Mutations in a minibinder against ClpS

The target is the bacterial ATP-dependent Clp protease adaptor ClpS.

Target sequence: MASADVETIAPPKTREKKSQKDKSTPKLIPRYNVVLLDDDDHTYDYVIEMLRKLFGHSRETAFQMACEVDATGRVIVYTATKERAEFKRDQIHAYGADWRIPHCQGSMSAIIEPAEPEGL

Starting minibinder, 76 residues: GEGESEEERRRRARAARRERFAEGFPEYVAETILLIIRDEGITSLRELFQSEEFQTFMAYVAFYLARYALYKLAQQ

The predicted pose of the binder on its target:
Amino acid sequence: MASADVETIAPPKTREKKSQKDKSTPKLIPRYNVVLLDDDDHTYDYVIEMLRKLFGHSRETAFQMACEVDATGRVIVYTATKERAEFKRDQIHAYGADWRIPHCQGSMSAIIEPAEPEGL
Amino acid sequence: GEGESEEERRRRARAARRERFAEGFPEYVAETILLIIRDEGITSLRELFQSEEFQTFMAYVAFYLARYALYKLAQQ
Repeated sequence: MASADVETIAPPKTREKKSQKDKSTPKLIPRYNVVLLDDDDHTYDYVIEMLRKLFGHSRETAFQMACEVDATGRVIVYTATKERAEFKRDQIHAYGADWRIPHCQGSMSAIIEPAEPEGL
Repeated sequence: GEGESEEERRRRARAARRERFAEGFPEYVAETILLIIRDEGITSLRELFQSEEFQTFMAYVAFYLARYALYKLAQQ
């Protein structure tokens, strides 16, 4: 039996989660996720502060996202058109280092991925 | 010197990150609950426990604490 207890425990998703990642984007336009990636050199405070400032997330939503990225290494923080998602990814890359960690060398990383992949 | 592998350094950094946030966690939780109360105009404990925002937040608080407890147990 693999020792994957911590990895098999999914973060809580209450039965009715209303995500704000759909900012009125028409369903006919392809959507992309902005995915924040963990690098272990940024504090919870940094992540929460950044997500609130760049995306306007509530304090509790930003905490939820920080928990997820800490637990799994990645978290979707925003969903929009490709061009808007790229702009937000670039904002994450430009946000700056975590001043609370003296050896922190820069911003966190983020990537873009399709939100609704076509699997058939 | 350093002799520490990159993997071990990252593990130690993650542990330190969790310990740092855990030290202020009760205050963070209390402040967040107060904001929920003010934002929703909550006037009773019953109203608070019925708040969807409060329920979701507390679920993630429990998730964080459970992971933290399991992490501390694994260190023994």

Every structure here is predicted, and the binding outcomes are computed from those structures rather than measured.

1. As long as Y28F is included, the binder is predicted to outbind the starting design by a wide margin. Y28, in the binder's first helix, lies against target I48, R59 and F63 and hydrogen-bonds to the backbone of R59. Phenylalanine gives up that bond but keeps the packing, and binder Y60 picks up a contact with target E68. Presumably the hydroxyl costs more to strip of water than its hydrogen bond repays. This mutant becomes the current lead.

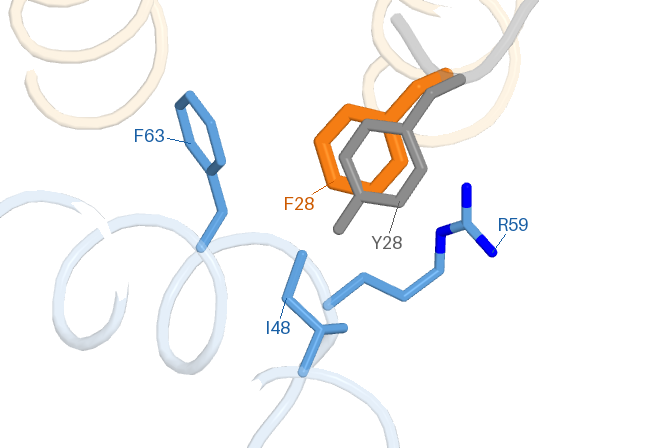
Y28F beside target I48, R59 and F63, with the old side chain in gray, the new one in orange and the target's residues in blue. In every panel, a dashed line is a polar contact in that particular model; the description keeps to bonds found in a majority of the models.

2. If the current lead undergoes F21Y, its complex with ClpS is expected to form far less readily. F21, also in helix 1, nestles among target Y44, D45, I48 and F63, whereas tyrosine reaches only Y44. The binder shifts, its R17 loses hold of target Y44 and D70, and its T32 no longer hydrogen-bonds to target R59. The likely reading is that this largely nonpolar site cannot accommodate the added hydroxyl. F21 stays.

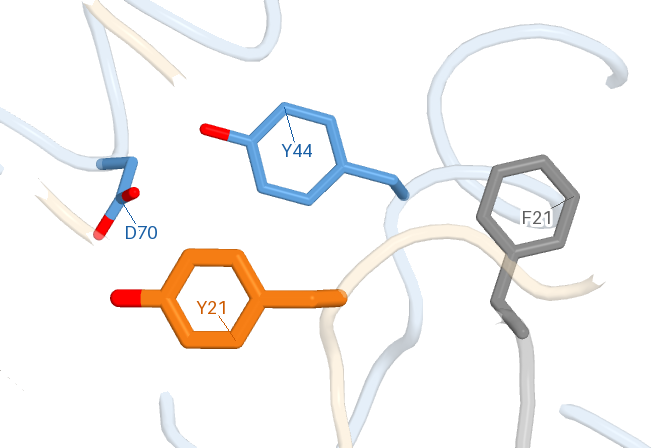
F21Y with target Y44 and D70, the old binder superimposed on the new pose.

3. The F57H mutant is modelled as a much weaker binder than the current lead. From helix 3, F57 rests on target E60 and F63; histidine only grazes E60 and leaves F63 altogether. A contact gained between binder R10 and target D40 does not make up for it. The smaller, more polar ring seems a poor substitute for a hydrophobic surface against target F63, and the mutation is dropped.

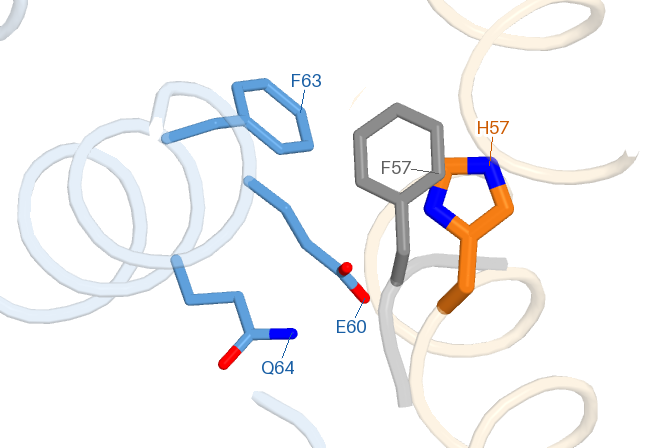
F57H with target E60, F63 and Q64.

4. If we introduce R11A, predicted binding holds steady. R11 in helix 1 only brushes target E7, and alanine has no lasting contact at all. Binder R10 gains packing against target D40, while binder A59 and Y60 come off target P12 and the binder's own F63 comes off target I9. This suggests that these contacts near the target's N terminus contribute little. The current lead is unchanged.

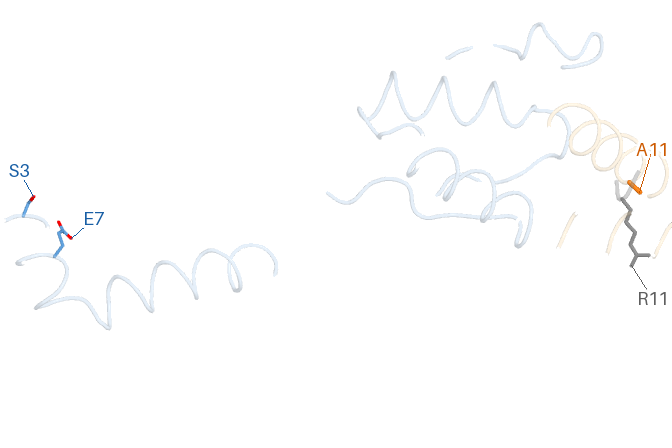
R11A with target S3 and E7.

5. For R14K+T32H, the computed call is far worse. In the current lead, R14 forms salt bridges with target E7 and D40, while T32, further along helix 1, hydrogen-bonds to target R59 and leans on E60. The mutant cannot be placed reliably on ClpS, so there are no new contacts to read. Lysine may fail to reproduce arginine's broad hydrogen bonding, or histidine may be too bulky for the threonine's place, but the two effects cannot be separated. Neither mutation is kept.

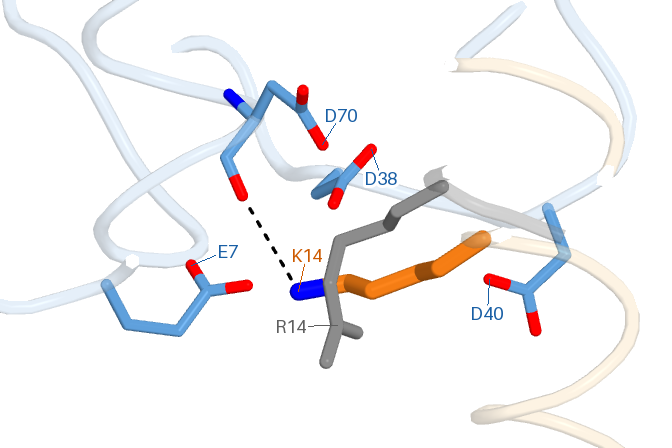
R14K with target E7, D38, D40 and D70.

6. As long as it carries F57G, the binder is expected to fall far short of the current lead. Glycine removes the whole side chain that covered target E60 and F63, and the prediction no longer settles on a trustworthy binding mode. As with histidine, lost hydrophobic packing is a plausible cause, and glycine may also loosen helix 3. F57 is retained.

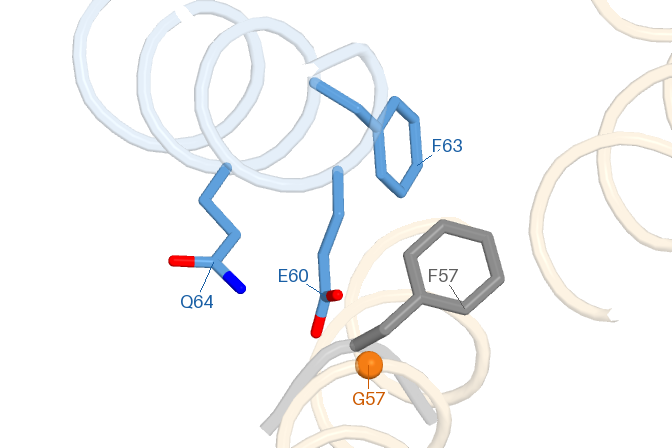
F57G with target E60, F63 and Q64.

7. If the binder undergoes D39R+E53T, the complex is predicted to form more readily. D39 in helix 1 has no consistent partner, whereas arginine reaches target E60 and makes a salt bridge. In helix 3, E53 hardly meets that same glutamate, but threonine sits against it. Binder R10 also gains packing on target D40. Removing acidic groups around E60 and adding a basic one could both help, though this mutant cannot tell us which mutation matters. Both go forward in the new current lead.

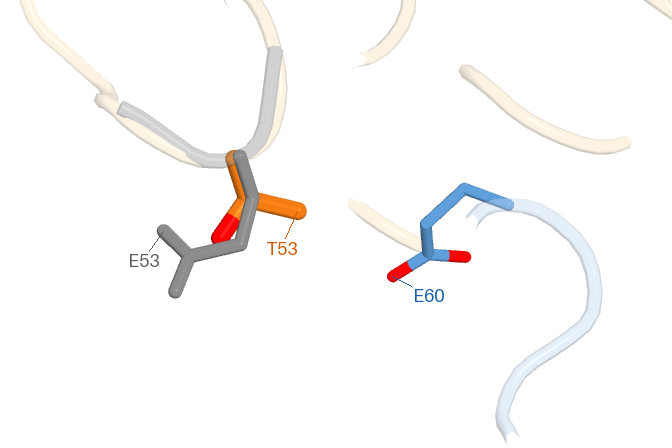
E53T with target E60.

8. The L35A mutant is essentially no different from the current lead in predicted binding. L35 in helix 1 lies along target R59, and the shorter alanine scarcely reaches it. That packing appears dispensable, perhaps because other binder residues, including F28 and T32, also engage the arginine. The current lead keeps L35.

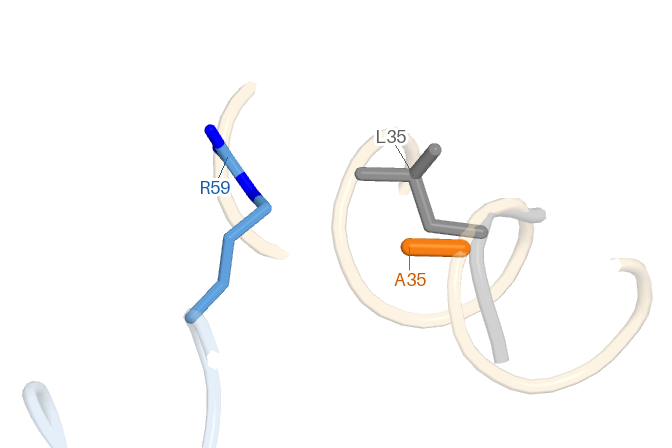
L35A with target R59, the old binder overlaid on the new pose.

9. If we introduce F21S, we see looser binding in the model. Serine still touches target Y44 and adds a hydrogen bond to its backbone, but the ring's contacts with target D45, I48 and F63 are gone. Binder I36 also parts from target E60, and binder R67 from target A71. A polar bond apparently cannot replace a well-filled hydrophobic site. Taken with the tyrosine result, this argues for a plain nonpolar ring, and F21 remains.

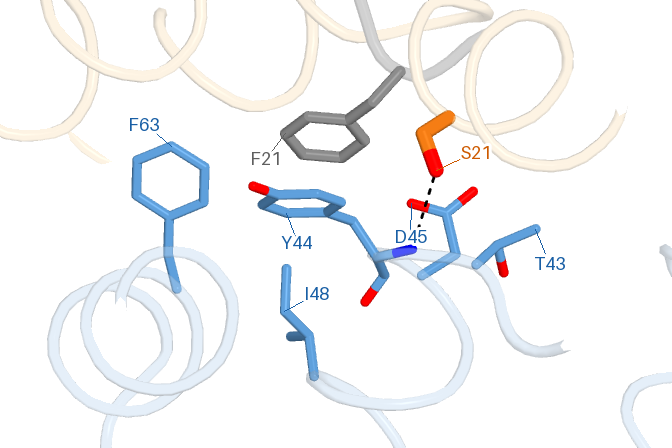
F21S with target T43, Y44, D45, I48 and F63.

10. For Y64F, the predicted call is better. Both rings reach from helix 3 to target Y44 and F63, so the contacts alone do not explain the gain. As at binder position 28, it may be cheaper to bury a ring without a hydroxyl against this aromatic surface. Y64F joins Y28F, D39R and E53T in the current lead.

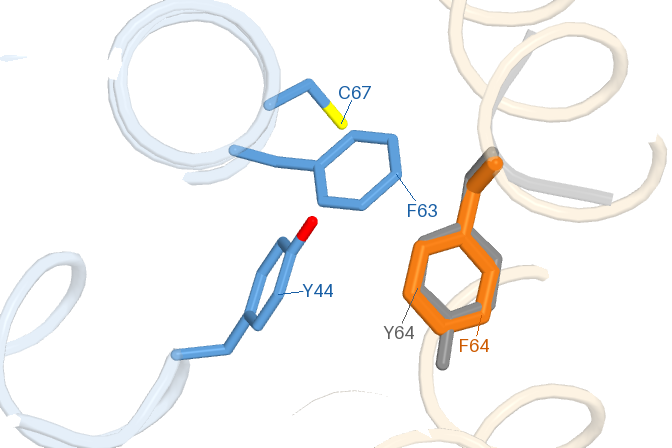
Y64F with target Y44, F63 and C67.

11. With R67M included, the binder is expected to track the current lead closely. R67 in helix 3 rests against target A71, and methionine does the same. Meanwhile binder R17 trades its packing on target D70 for T43. Position 67 seems to use the aliphatic stretch of its side chain, with little need for the charge. The mutation is not carried forward.

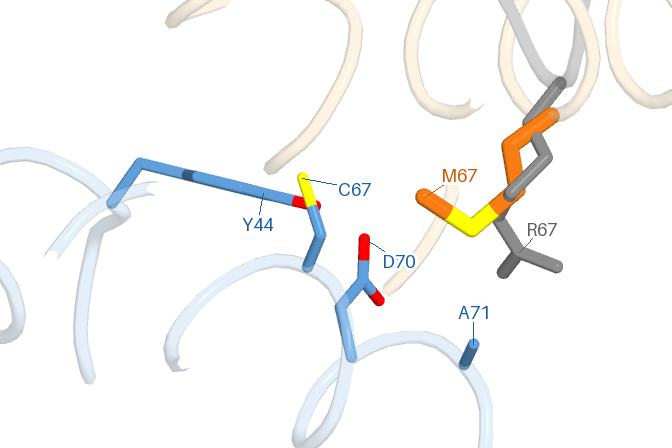
R67M with target Y44, C67, D70 and A71.

12. If the binder undergoes R14H+F28L, the modelled complex forms far less readily. H14 still contacts target D40, but a hydrogen bond replaces the salt bridge. L28 keeps target R59 and F63 yet falls short of I48. Binder T32 also loses its hydrogen bond to target R59 and binder R17 its packing on target D70, although binder R67 gains a salt bridge to D70. Weaker charge pairing, a less completely filled hydrophobic site or both could be responsible. Neither mutation is kept.

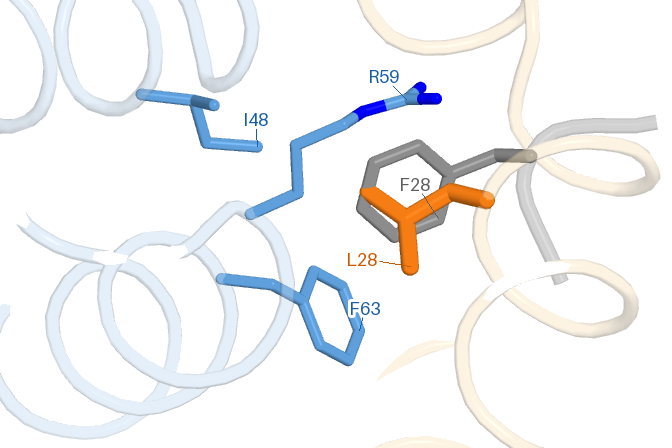
F28L with target I48, R59 and F63.

13. The R39E mutant is predicted to bind about as well as the current lead. The salt bridge to target E60 gives way to two neighbouring negative charges, which ought to be unfavorable, so the contacts do not account for the tolerance. Solvent may screen the pair. The result hints that the earlier gain from D39R+E53T owes more to the threonine, although E53T has not been tested alone. R39 stays.

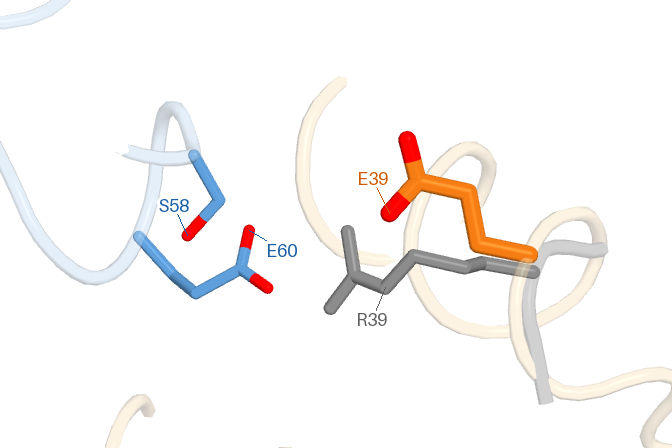
R39E with target S58 and E60.

14. If we introduce R17S, we see much looser predicted binding. From helix 1, R17 makes salt bridges to target D38 and D70, hydrogen-bonds to the backbone of H42 and lies against Y44. Serine merely skims target T43 and I101. Binder R10 also loses its packing on target D40 and binder R18 its salt bridge to target D70, and a new bridge from binder R67 to D70 does not compensate. Arginine's reach and charged guanidinium probably tie this acidic region together, and R17 is retained.

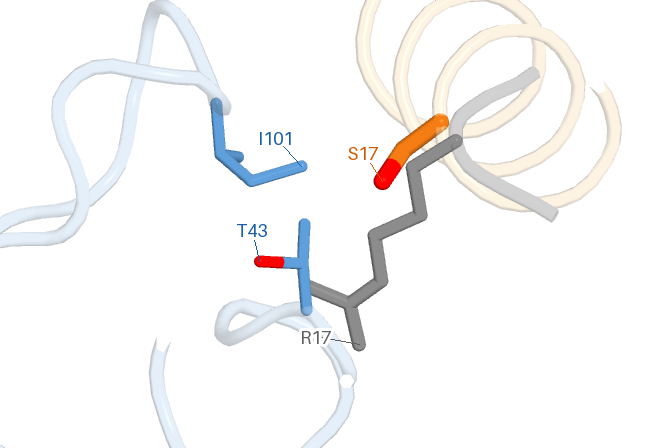
R17S with target T43 and I101, the old binder superimposed on the new pose.

15. For P26G, the computed call is no real difference. Neither proline nor glycine at this point in helix 1 makes a persistent contact with ClpS. The swap should give the backbone more freedom, but any such effect apparently does not reach the interface. The current lead keeps P26.

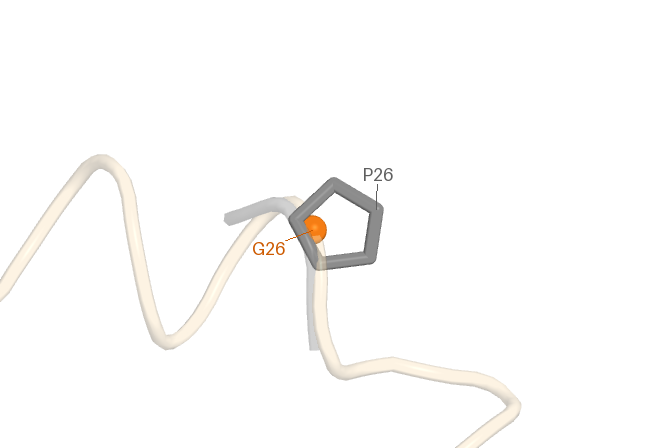
P26G, with no target residue near enough to draw.

16. With F57L included, the binder is predicted to keep pace with the current lead. Leucine holds on to target F63 but not E60, and binder F64 loses its own contact with target F63. Set beside histidine and glycine, this suggests that position 57 needs a sizeable hydrophobic side chain, which does not have to be aromatic. With nothing clearly gained, F57 stays.

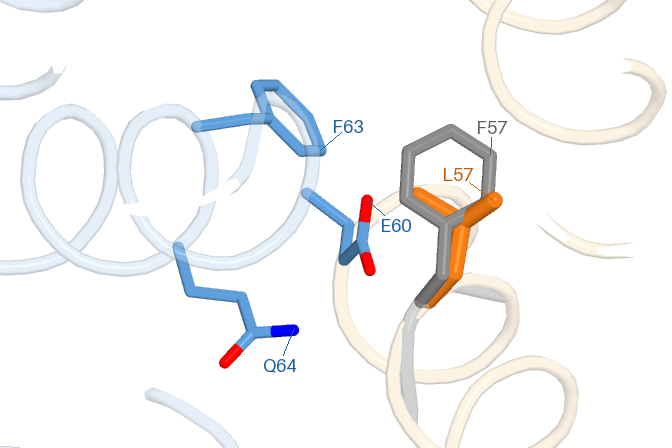
F57L with target E60, F63 and Q64, the old binder overlaid on the new pose.

17. If the binder undergoes R46A, the complex is expected to form about as readily as before. R46 sits in helix 2, and neither it nor the alanine engages the target consistently. Its positive charge seems to offer little at a distance, even though the binding site is rich in acidic residues. The mutation is not adopted.

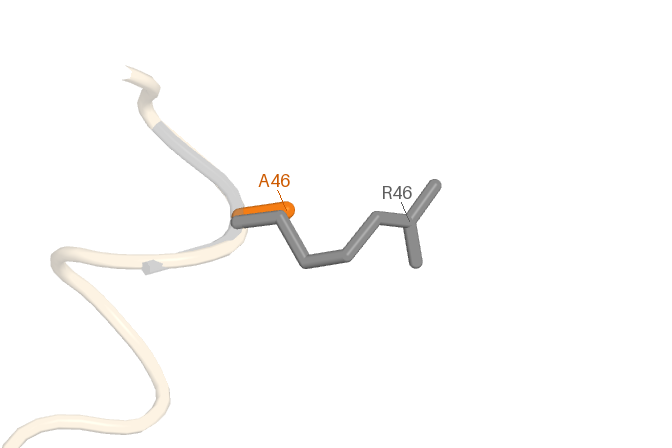
R46A, with the old binder superimposed on the new pose and no target residue near enough to draw.

18. The R10H mutant is much the same as the current lead in modelled binding. Early in helix 1, histidine keeps the packing against target D40 and replaces the salt bridge with a hydrogen bond. Binder R14 loses its bridge to D40 too, while binder R17 gives up packing on target D70 and gains a contact with target T43 and a hydrogen bond to the backbone of target D39. Charge pairing with D40 therefore looks negotiable. That points toward F28L as the costlier half of R14H+F28L, without isolating it. R10 is kept.

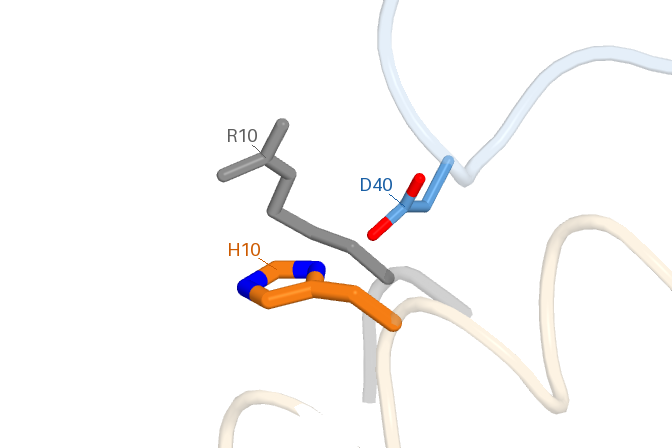
R10H with target D40.

The best design of the series is Y28F+D39R+E53T+Y64F, the current lead since mutant 10. It is predicted to bind far better than the starting design, and its interface is modelled with confidence.

Final sequence: GEGESEEERRRRARAARRERFAEGFPEFVAETILLIIRREGITSLRELFQSETFQTFMAYVAFFLARYALYKLAQQ

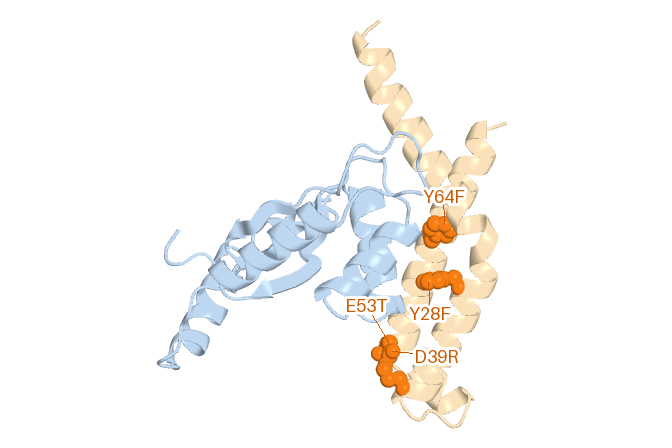
The whole final complex, with ClpS in pale blue, the binder in pale orange and the side chains that differ from the start as orange spheres.

The predictions favor a binder that covers target Y44, I48 and F63 with large nonpolar side chains from helices 1 and 3. Phenylalanine is preferred to tyrosine at binder positions 21, 28 and 64, and position 57 takes either phenylalanine or leucine. Beside this hydrophobic cluster, the models favor arginine at binder position 17, where it can span target D38 and D70 and reach the backbone of H42. Around target E60 they prefer binder T53 with R39 to the original acidic pair, although the charge at 39 appears to matter little.

What the predictions penalize is a polar or very small side chain at binder position 21 or 57, even when it offers a hydrogen bond, and a short, neutral one in place of R17. Binder R14, F28 and T32 are safest left alone, bearing in mind that their replacements fared badly in pairs and were never tested singly. Binder positions 10, 11, 26, 35, 46 and 67 each tolerate the one mutation tried, and look like the places with the most room for change.